Our target is a bacterial dehydratase of the MaoC family. The site, a patch of loops and neighbouring strands, is approached by a nanobody.

The target sequence: MGTYEDGLKMIGAKSEVRFSESEINWPMIKYYCALVEDANPSYWDGDFARERWGSIIAPPGMLQVWMSRIQWKPGGITPAASLADSIPLPGDTLINVSTEAEFLRPMRIGDQLNVVDEIAAISPEKTTRLGTGHFVTTVATYRNQRGEVVARNTNQLFRFTKNQPSSDGAAGKEA

The starting nanobody: QVQLQESGGGLVQAGGSLRLSCAASGNTSSTYLMGWYRQAPGKEREFVAAIIYNGRTYYADSVKGRFTISRDNAKNTVYLQMNSLKPEDTAVYYCASQSYDYWGQGTQVTVSS

The predicted pose of the binder on its target:
Amino acid sequence: MGTYEDGLKMIGAKSEVRFSESEINWPMIKYYCALVEDANPSYWDGDFARERWGSIIAPPGMLQVWMSRIQWKPGGITPAASLADSIPLPGDTLINVSTEAEFLRPMRIGDQLNVVDEIAAISPEKTTRLGTGHFVTTVATYRNQRGEVVARNTNQLFRFTKNQPSSDGAAGKEA
Amino acid sequence: QVQLQESGGGLVQAGGSLRLSCAASGNTSSTYLMGWYRQAPGKEREFVAAIIYNGRTYYADSVKGRFTISRDNAKNTVYLQMNSLKPEDTAVYYCASQSYDYWGQGTQVTVSS
């Protein structure tokens, strides 16, 4: 917890790099594509994909399949916190309001992905139906092992104090 | 912020060897993925090799079998051993912390025929 002025000092701060748990691989692509019934030959036909892309590629929708953490490993659960959780701002609640993804380059079999998150903006105080707080914009940049950007996620989050209903009343007012 | 300093470049005859070093200083938490890139005159910068903190390595096809990337985590230094050098390897070689877009100033490698 902190002040708005403390939070502003965090604009431009970057997370520690996080790596995908595995390299991109064909077995996972096939299971995903079978689940969602995606027949695109770029994901199924090695000869077609090699001619068009140089290799089998993964569907863009699998970005978070590669980047999801394996939380439990031998030795127990490793705690994780997002960069946005660490911002010293008023409010005890943080929610994701929106996510926008850009896909810039194919993800190929053998790629080891990494991500660095960055705090891009923090709004002045806003009052909504959920409560009073600050919008936080973060940008996650995903790269392959060659340093090429494959995707960006822009997230807007809301850090706020929940409106406290009284024993006889409603939640706080939205401005 | 990390500072990256390359060294070990120079002039060498074809078939020879050089070892490049990249020392990282300052905020070194950004060095988990380190890479070498090169740029010849009139050409775009190209990927050469990368190494992850756990030792896994990646190479461009043009250098596989001739170049070896390694790291010494105690010294926060990354190396590129270049063997069987060819004139087409002539370039300025840059060390990079790829995930953060931090770059060294480069070191010239010139391979004479």
């Amino acid at each position: 917890m902190g002040t708005y002025e403390d939070g502003l000092k965090m604009i431009g701060a970057k997370s520690e790099v996080r790596f995908s748990e595995s390299e991109i691989n064909w077995p996972m692509i096939k299971y995903y594509c079978a689940l969602v019934e995606d027949a695109n030959p770029s994901y199924w036909d090695g000869d077609f994909a090699r001619e068009r892309w140089g290799s089998i590629i993964a569907p863009p929708g699998m970005l978070q399949v590669w980047m999801s953490r394996i939380q439990w490993k031998p030795g127990g659960i490793t705690p994780a916190a997002s960069l946005a959780d660490s911002i010293p701002l008023p409010g005890d609640t943080l929610i994701n309001v929106s996510t926008e993804a850009e896909f810039l380059r194919p993800m190929r079999i053998g790629d080891q992905l990494n991500v660095v998150d960055e705090i891009a903006a923090i709004s002045p105080e806003k009052t909504t139906r959920l409560g009073t707080g600050h919008f936080v914009t973060t940008v996650a940049t995903y790269r392959n092992q060659r340093g090429e950007v494959v995707a960006r996620n822009t997230n807007q989050l809301f850090r706020f104090t929940k409106n406290q209903p009284s024993s006889d009343g409603a939640a706080g007012k939205e401005a | 912020q990390v500072q990256l300093q390359e060294s070990g470049g120079g002039l060498v005859q074809a078939g020879g060897s050089l070892r490049l070093s990249c020392a990282a200083s300052g905020n070194t938490s950004s060095t988990y993925l380190m890479g070498w890139y090169r740029q010849a005159p009139g050409k775009e910068r190209e990927f050469v090799a990368a190494i992850i903190y756990n030792g896994r390595t990646y190479y461009a096809d043009s250098v596989k079998g001739r170049f070896t990337i390694s790291r010494d985590n105690a010294k926060n230094t990354v190396y590129l051993q270049m063997n069987s050098l060819k004139p087409e390897d002539t370039a300025v070689y840059y060390c990079a912390s790829q995930s953060y877009d931090y770059w060294g100033q480069g070191t010239q490698v010139t391979v004479s025929s």

Every structure and outcome here comes from a model's prediction, and none from a laboratory measurement. Residues are numbered sequentially along each chain, without an antibody numbering scheme.

On the target, we will follow the loop from Lys14 to Phe19, nearby Glu23, the stretch from Gly110 to Val116, and another from Arg143 to Gly147. The nanobody's CDR1 starts out against Glu16, Val17 and Phe19, its CDR2 spans Phe19, Glu23 and Gln112, and its CDR3 covers Val17 and its surroundings. Framework residues meet the target's Arg146.

At each step, a script mutates the incumbent, the best design so far, and we compare the two. Mutations always refer to the nanobody.

## Step 1: Positions 29 and 59

We begin with S29F+Y59V, and predicted affinity falls sharply. Ser29 in CDR1 only grazes the target's Glu16, as Tyr59 in CDR2 grazes Arg146. The variant has no reliable binding pose, which such marginal contacts do not explain. We keep the starting design.

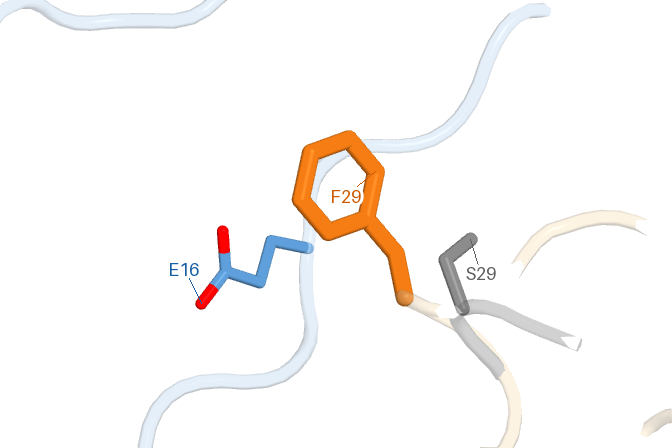
S29F beside the target's Glu16, with the old side chain gray, the new one orange and target residues blue. Each close-up shows one of several predicted models, with close polar atoms joined by dashes; a bond that most other predictions lack is treated as absent in the text.

## Step 2: Positions 56 and 98

With R56E+Q98E, the nanobody is far less likely to bind, by the model, and finds no convincing pose. In the incumbent, CDR2's Arg56 forms a salt bridge with the target's Glu23, while CDR3's Gln98 rests against Gly147. Glutamate at 56 would turn attraction into repulsion, a plausible cause, though either mutation could contribute. Both are dropped.

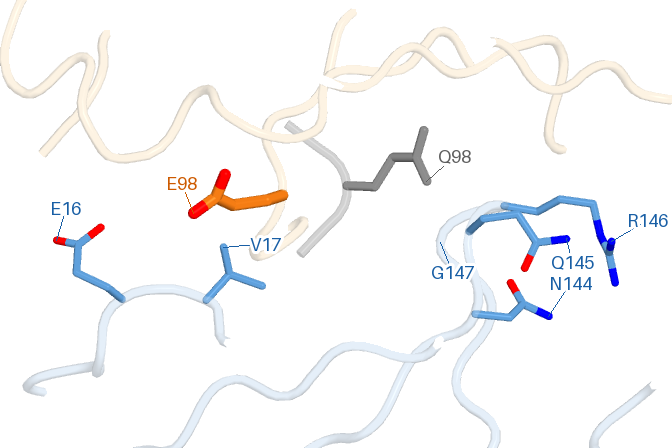
Q98E with the target's Glu16, Val17 and Asn144 through Gly147.

## Step 3: Positions 29, 59 and 99

Next is S29Y+Y59F+S99D, for which predicted affinity is much lower. Alongside the two peripheral positions, this alters Ser99 in CDR3, which sits against the target's Val17 and hydrogen-bonds to Asn114 and, through its backbone, to Arg143. A charge may be costly in those close quarters, but with no dependable pose we cannot apportion blame. The incumbent stays.

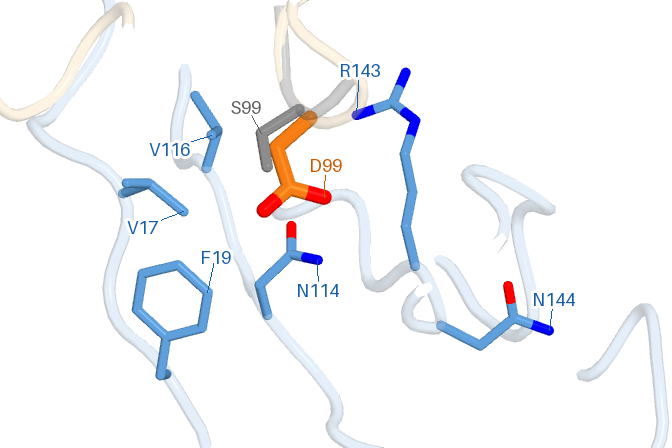
S99D laid onto the earlier design's pose, near the target's Val17, Phe19, Asn114, Val116 and Arg143.

## Step 4: Positions 28 and 52

T28S+I52T is expected to be a much weaker binder, and the model cannot place it with confidence. Thr28 in CDR1 has no steady contact, whereas Ile52 in CDR2 lies against the target's Phe19 and Gln112. A smaller, polar threonine would cover that aromatic ring poorly, making it the likelier culprit. We discard the pair.

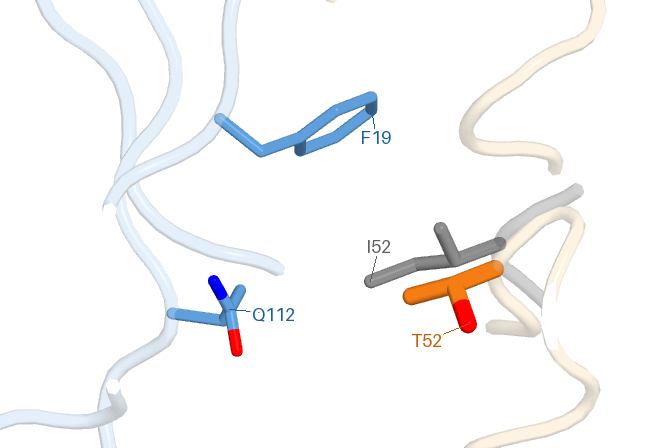
I52T with the target's Phe19 and Gln112.

## Step 5: Positions 32 and 99

Under Y32G+S99R, predicted affinity decreases steeply, again without a trustworthy pose. CDR1's Tyr32 hydrogen-bonds to the target's Glu16 and covers Val17 and Phe19. Glycine removes that side chain and may loosen the loop, while arginine brings bulk and charge to little Ser99's place. Either could be responsible, and neither is kept.

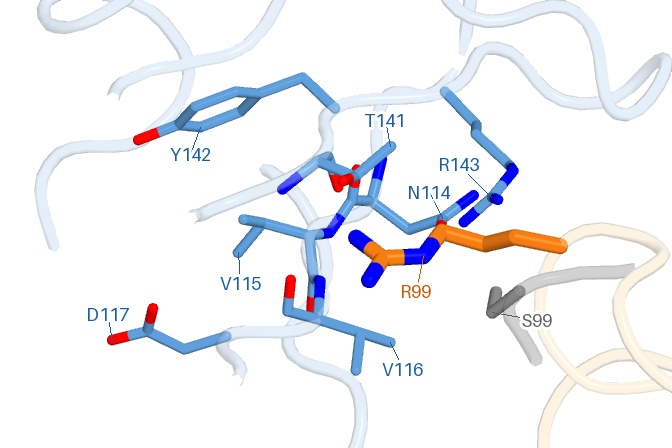
S99R laid onto the earlier design's pose, among the target's Asn114 through Asp117 and Thr141 through Arg143.

## Step 6: Positions 32, 56 and 58

For Y32D+R56K+Y58W, predicted affinity rises. Lys56 preserves the salt bridge to the target's Glu23, packs against it, and adds a hydrogen bond to Gln112. In CDR2, Trp58 trades tyrosine's hydrogen bond with Glu23 for one to the backbone of Gly110, still lying across Gln112 and Gln145.

Asp32 gives up Glu16 but stays against Val17 and Phe19, and the nanobody's Ile52 loses touch with Gln112. The new CDR2 bonds may outweigh these losses, though no mutation is tested alone. This becomes the incumbent.

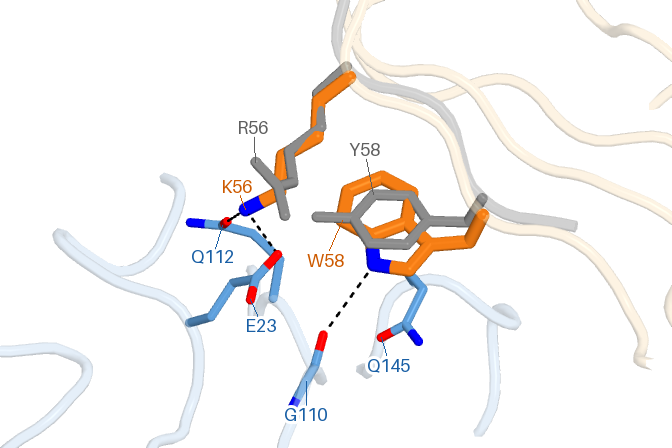
Y58W and R56K with the target's Glu23, Gly110, Gln112 and Gln145.

## Step 7: Positions 98 and 99

Q98N+S99A leaves predicted affinity about the same. Asn98 stays beside the target's Gly147 and exchanges the backbone hydrogen bond that Gln98 now makes to Arg143 for a bond to Gln145's backbone. Ala99 loses serine's bond to Asn114 but keeps both Val17 and its own backbone link to Arg143. The hydroxyl therefore looks dispensable, but the incumbent holds.

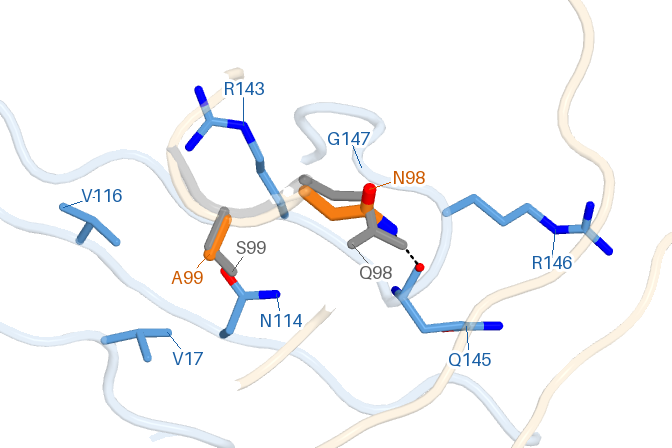
S99A and Q98N with the target's Val17, Asn114, Val116, Arg143 and Gln145 through Gly147.

## Step 8: Positions 30 and 99

Now we try S30R+S99A, and predicted affinity increases. Ser30 in CDR1 has no lasting contact, but the longer arginine reaches the backbone of the target's Lys14 with a hydrogen bond. Ala99 behaves as before. Elsewhere, the nanobody's Asp32 leaves Val17 and its Gln98 loses the bond to Arg143.

Since S99A brought no gain alongside Q98N, Arg30 is the likelier source of the improvement. Both mutations are carried forward.

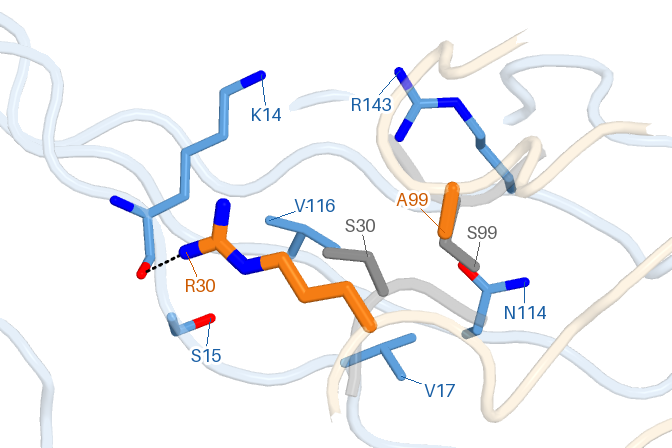
S99A and S30R with the target's Lys14, Ser15, Val17, Asn114, Val116 and Arg143.

## Step 9: Positions 30 and 99

R30G+A99V makes the nanobody much less likely to bind, by the model. Gly30 cannot reach the target's Lys14. Val99 retains alanine's contacts, but its neighbour Tyr100 loses its packing against Lys14 and Val17 and its hydrogen bond to Ser15's backbone. Branched valine may displace the tyrosine, or Arg30 may have been steadying that edge. We stay with the incumbent.

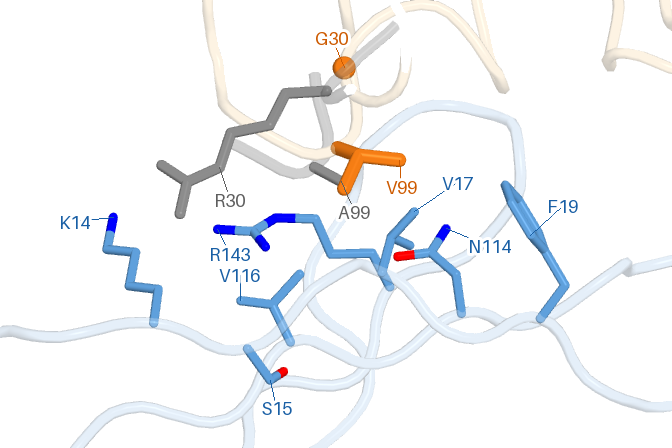
A99V and R30G with the target's Lys14, Ser15, Val17, Phe19, Asn114, Val116 and Arg143.

## Step 10: Positions 33 and 100

With L33R+Y100A, predicted affinity falls a long way, and no credible pose emerges. CDR1's Leu33 offers a nonpolar surface to the target's Phe19. CDR3's Tyr100 nestles against Lys14, Val17 and Val116 and hydrogen-bonds to the backbone of Ser15 and Val17. Arginine adds charge to the first contact and alanine strips most of the second, so both are suspect and both are dropped.

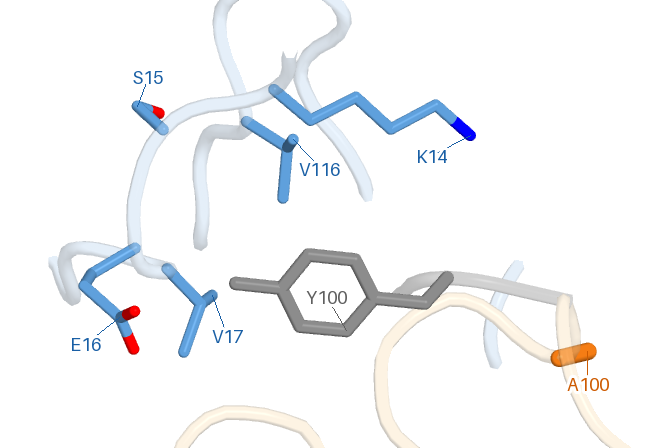
Y100A laid onto the earlier design's pose, beside the target's Lys14 through Val17 and Val116.

## Step 11: Positions 32, 33 and 99

After D32T+L33F+A99P, predicted affinity is essentially unchanged. The larger Phe33 keeps the target's Phe19 and extends to Asn114 and Gln145, while Pro99 preserves alanine's contacts. However, Thr32 leaves Phe19 and only brushes Val17, and the nanobody's Tyr53 also comes off Phe19. Gains and losses may cancel, and the incumbent remains.

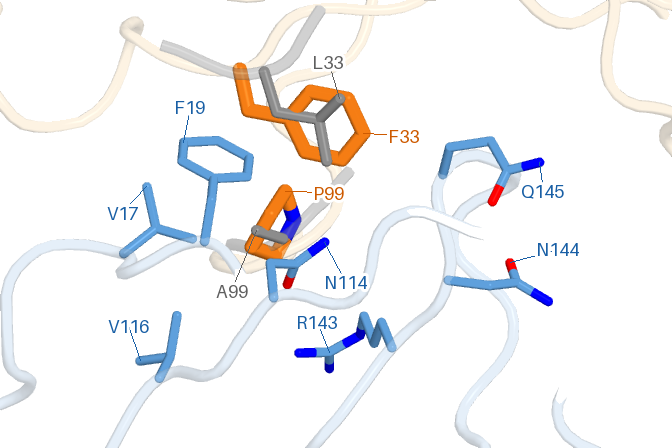
A99P and L33F with the target's Val17, Phe19, Asn114, Val116 and Arg143 through Gln145.

## Step 12: Positions 52 and 98

I52L+Q98I is expected to be a stronger binder. Leu52 meets the target's Phe19 just as isoleucine does. Ile98 gives up glutamine's current hydrogen bond to the backbone of Gln145 and its packing on Gly147, and merely skims the stretch from Arg143 to Gly147. These contacts do not account for the gain. We adopt both mutations.

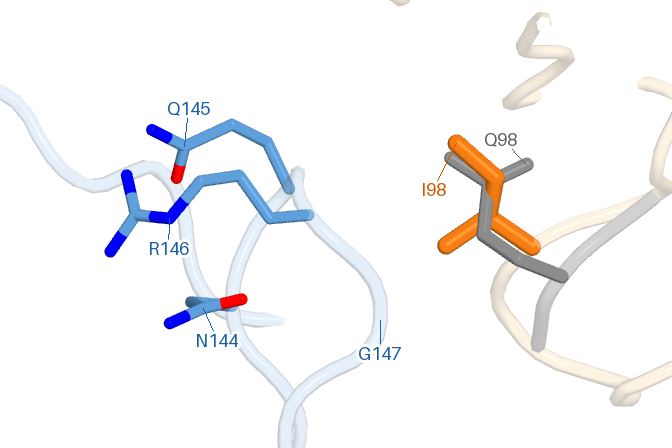
Q98I beside the target's Asn144 through Gly147.

## Step 13: Positions 30, 33 and 53

For R30M+L33F+Y53L, predicted affinity is far lower. Met30 cannot reproduce arginine's hydrogen bond to the target's Lys14, and Leu53 in CDR2 loses tyrosine's hold on Phe19. The nanobody's Asp32 also slips off Phe19, and its Lys56 no longer packs against Glu23.

Phe33 adds contact with Asn114 and appeared without net harm in step 11, so suspicion falls mainly on the other two mutations. None is retained.

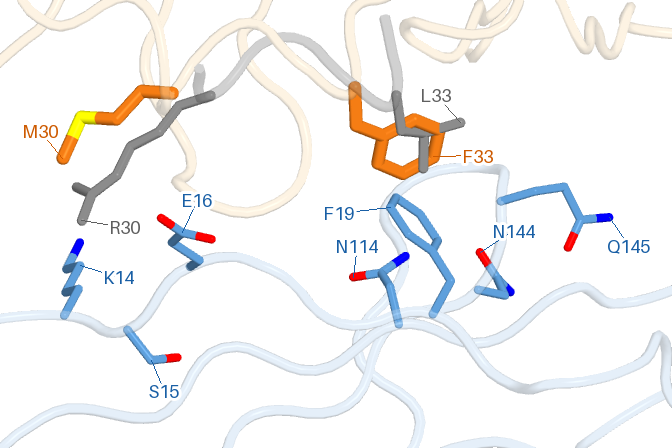
L33F and R30M with the target's Lys14 through Glu16, Phe19, Asn114, Asn144 and Gln145.

## Step 14: Positions 52 and 100

With L52I+Y100E, predicted affinity decreases. Ile52 keeps the target's Phe19 and regains Gln112, but Glu100 preserves only the packing on Val17 out of tyrosine's whole network. The hydrogen bonds from the nanobody's Arg30 to Lys14, Lys56 to Gln112 and Ala99 to Arg143 also disappear. Losing the aromatic ring probably matters most, although reversing I52L may contribute. The incumbent stands.

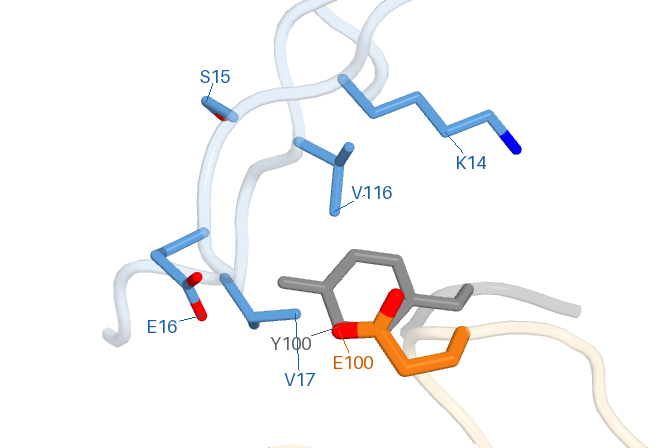
Y100E with the target's Lys14 through Val17 and Val116.

## Step 15: Positions 29, 50 and 98

S29L+A50L+I98K is expected to be a far weaker binder, with no well-defined pose. All three original residues touch the target only lightly: Ser29 at Glu16, CDR2's Ala50 at Gln145, and Ile98 along Arg143 to Gly147. Leucines might crowd their surroundings, and lysine would bring positive charge near two target arginines, but the cause is unresolved. We set the variant aside.

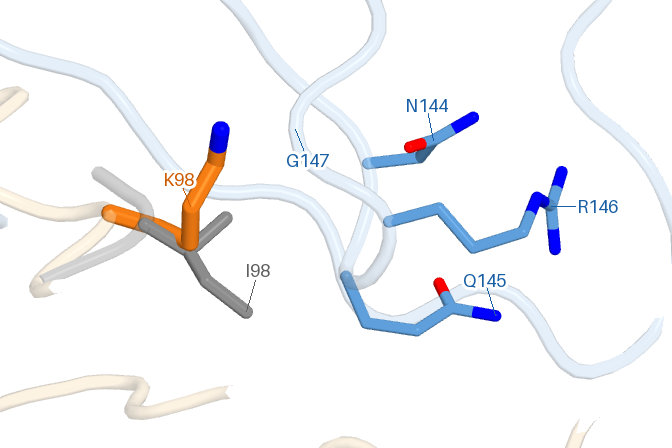
I98K laid onto the earlier design's pose, beside the target's Asn144 through Gly147.

## What the predictions favor

The best design comes from step 12 and carries S30R+Y32D+I52L+R56K+Y58W+Q98I+S99A. Its interface is modelled with confidence, and its predicted affinity is far higher than at the start.

Its sequence: QVQLQESGGGLVQAGGSLRLSCAASGNTSRTDLMGWYRQAPGKEREFVAAILYNGKTWYADSVKGRFTISRDNAKNTVYLQMNSLKPEDTAVYYCASIAYDYWGQGTQVTVSS

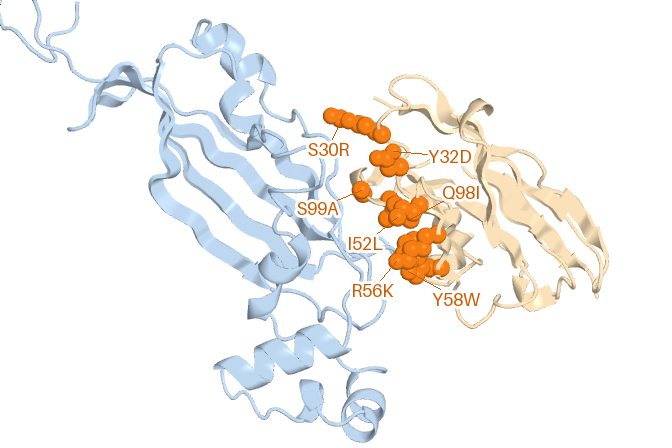
The whole final complex, with the target pale blue, the nanobody pale orange and side chains that differ from the start as orange spheres.

The predictions favor covering the target's Phe19 with nonpolar and aromatic side chains, here Leu33, Leu52 and Tyr53, with Asp32 alongside. They favor tyrosine at 100 against Lys14, Val17 and Val116, next to a compact, uncharged residue at 99 whose backbone bonds to Arg143. Serine, alanine and proline all appear acceptable there.

Around that core, the favored nanobody has Arg30 reaching the target's Lys14 backbone, a positive charge at 56 for Glu23, and Trp58 across Gln112 and Gln145, bonded to Gly110. Framework Tyr37 and Phe47, never varied, hold Arg146.

Because mutations always came in groups, the cautions are inferences. The predictions argue against an acid at 56, charge at 33, 98 or 99, valine at 99, threonine at 52, glycine at 32, bulk at 29, and giving up Arg30, Tyr53 or Tyr100.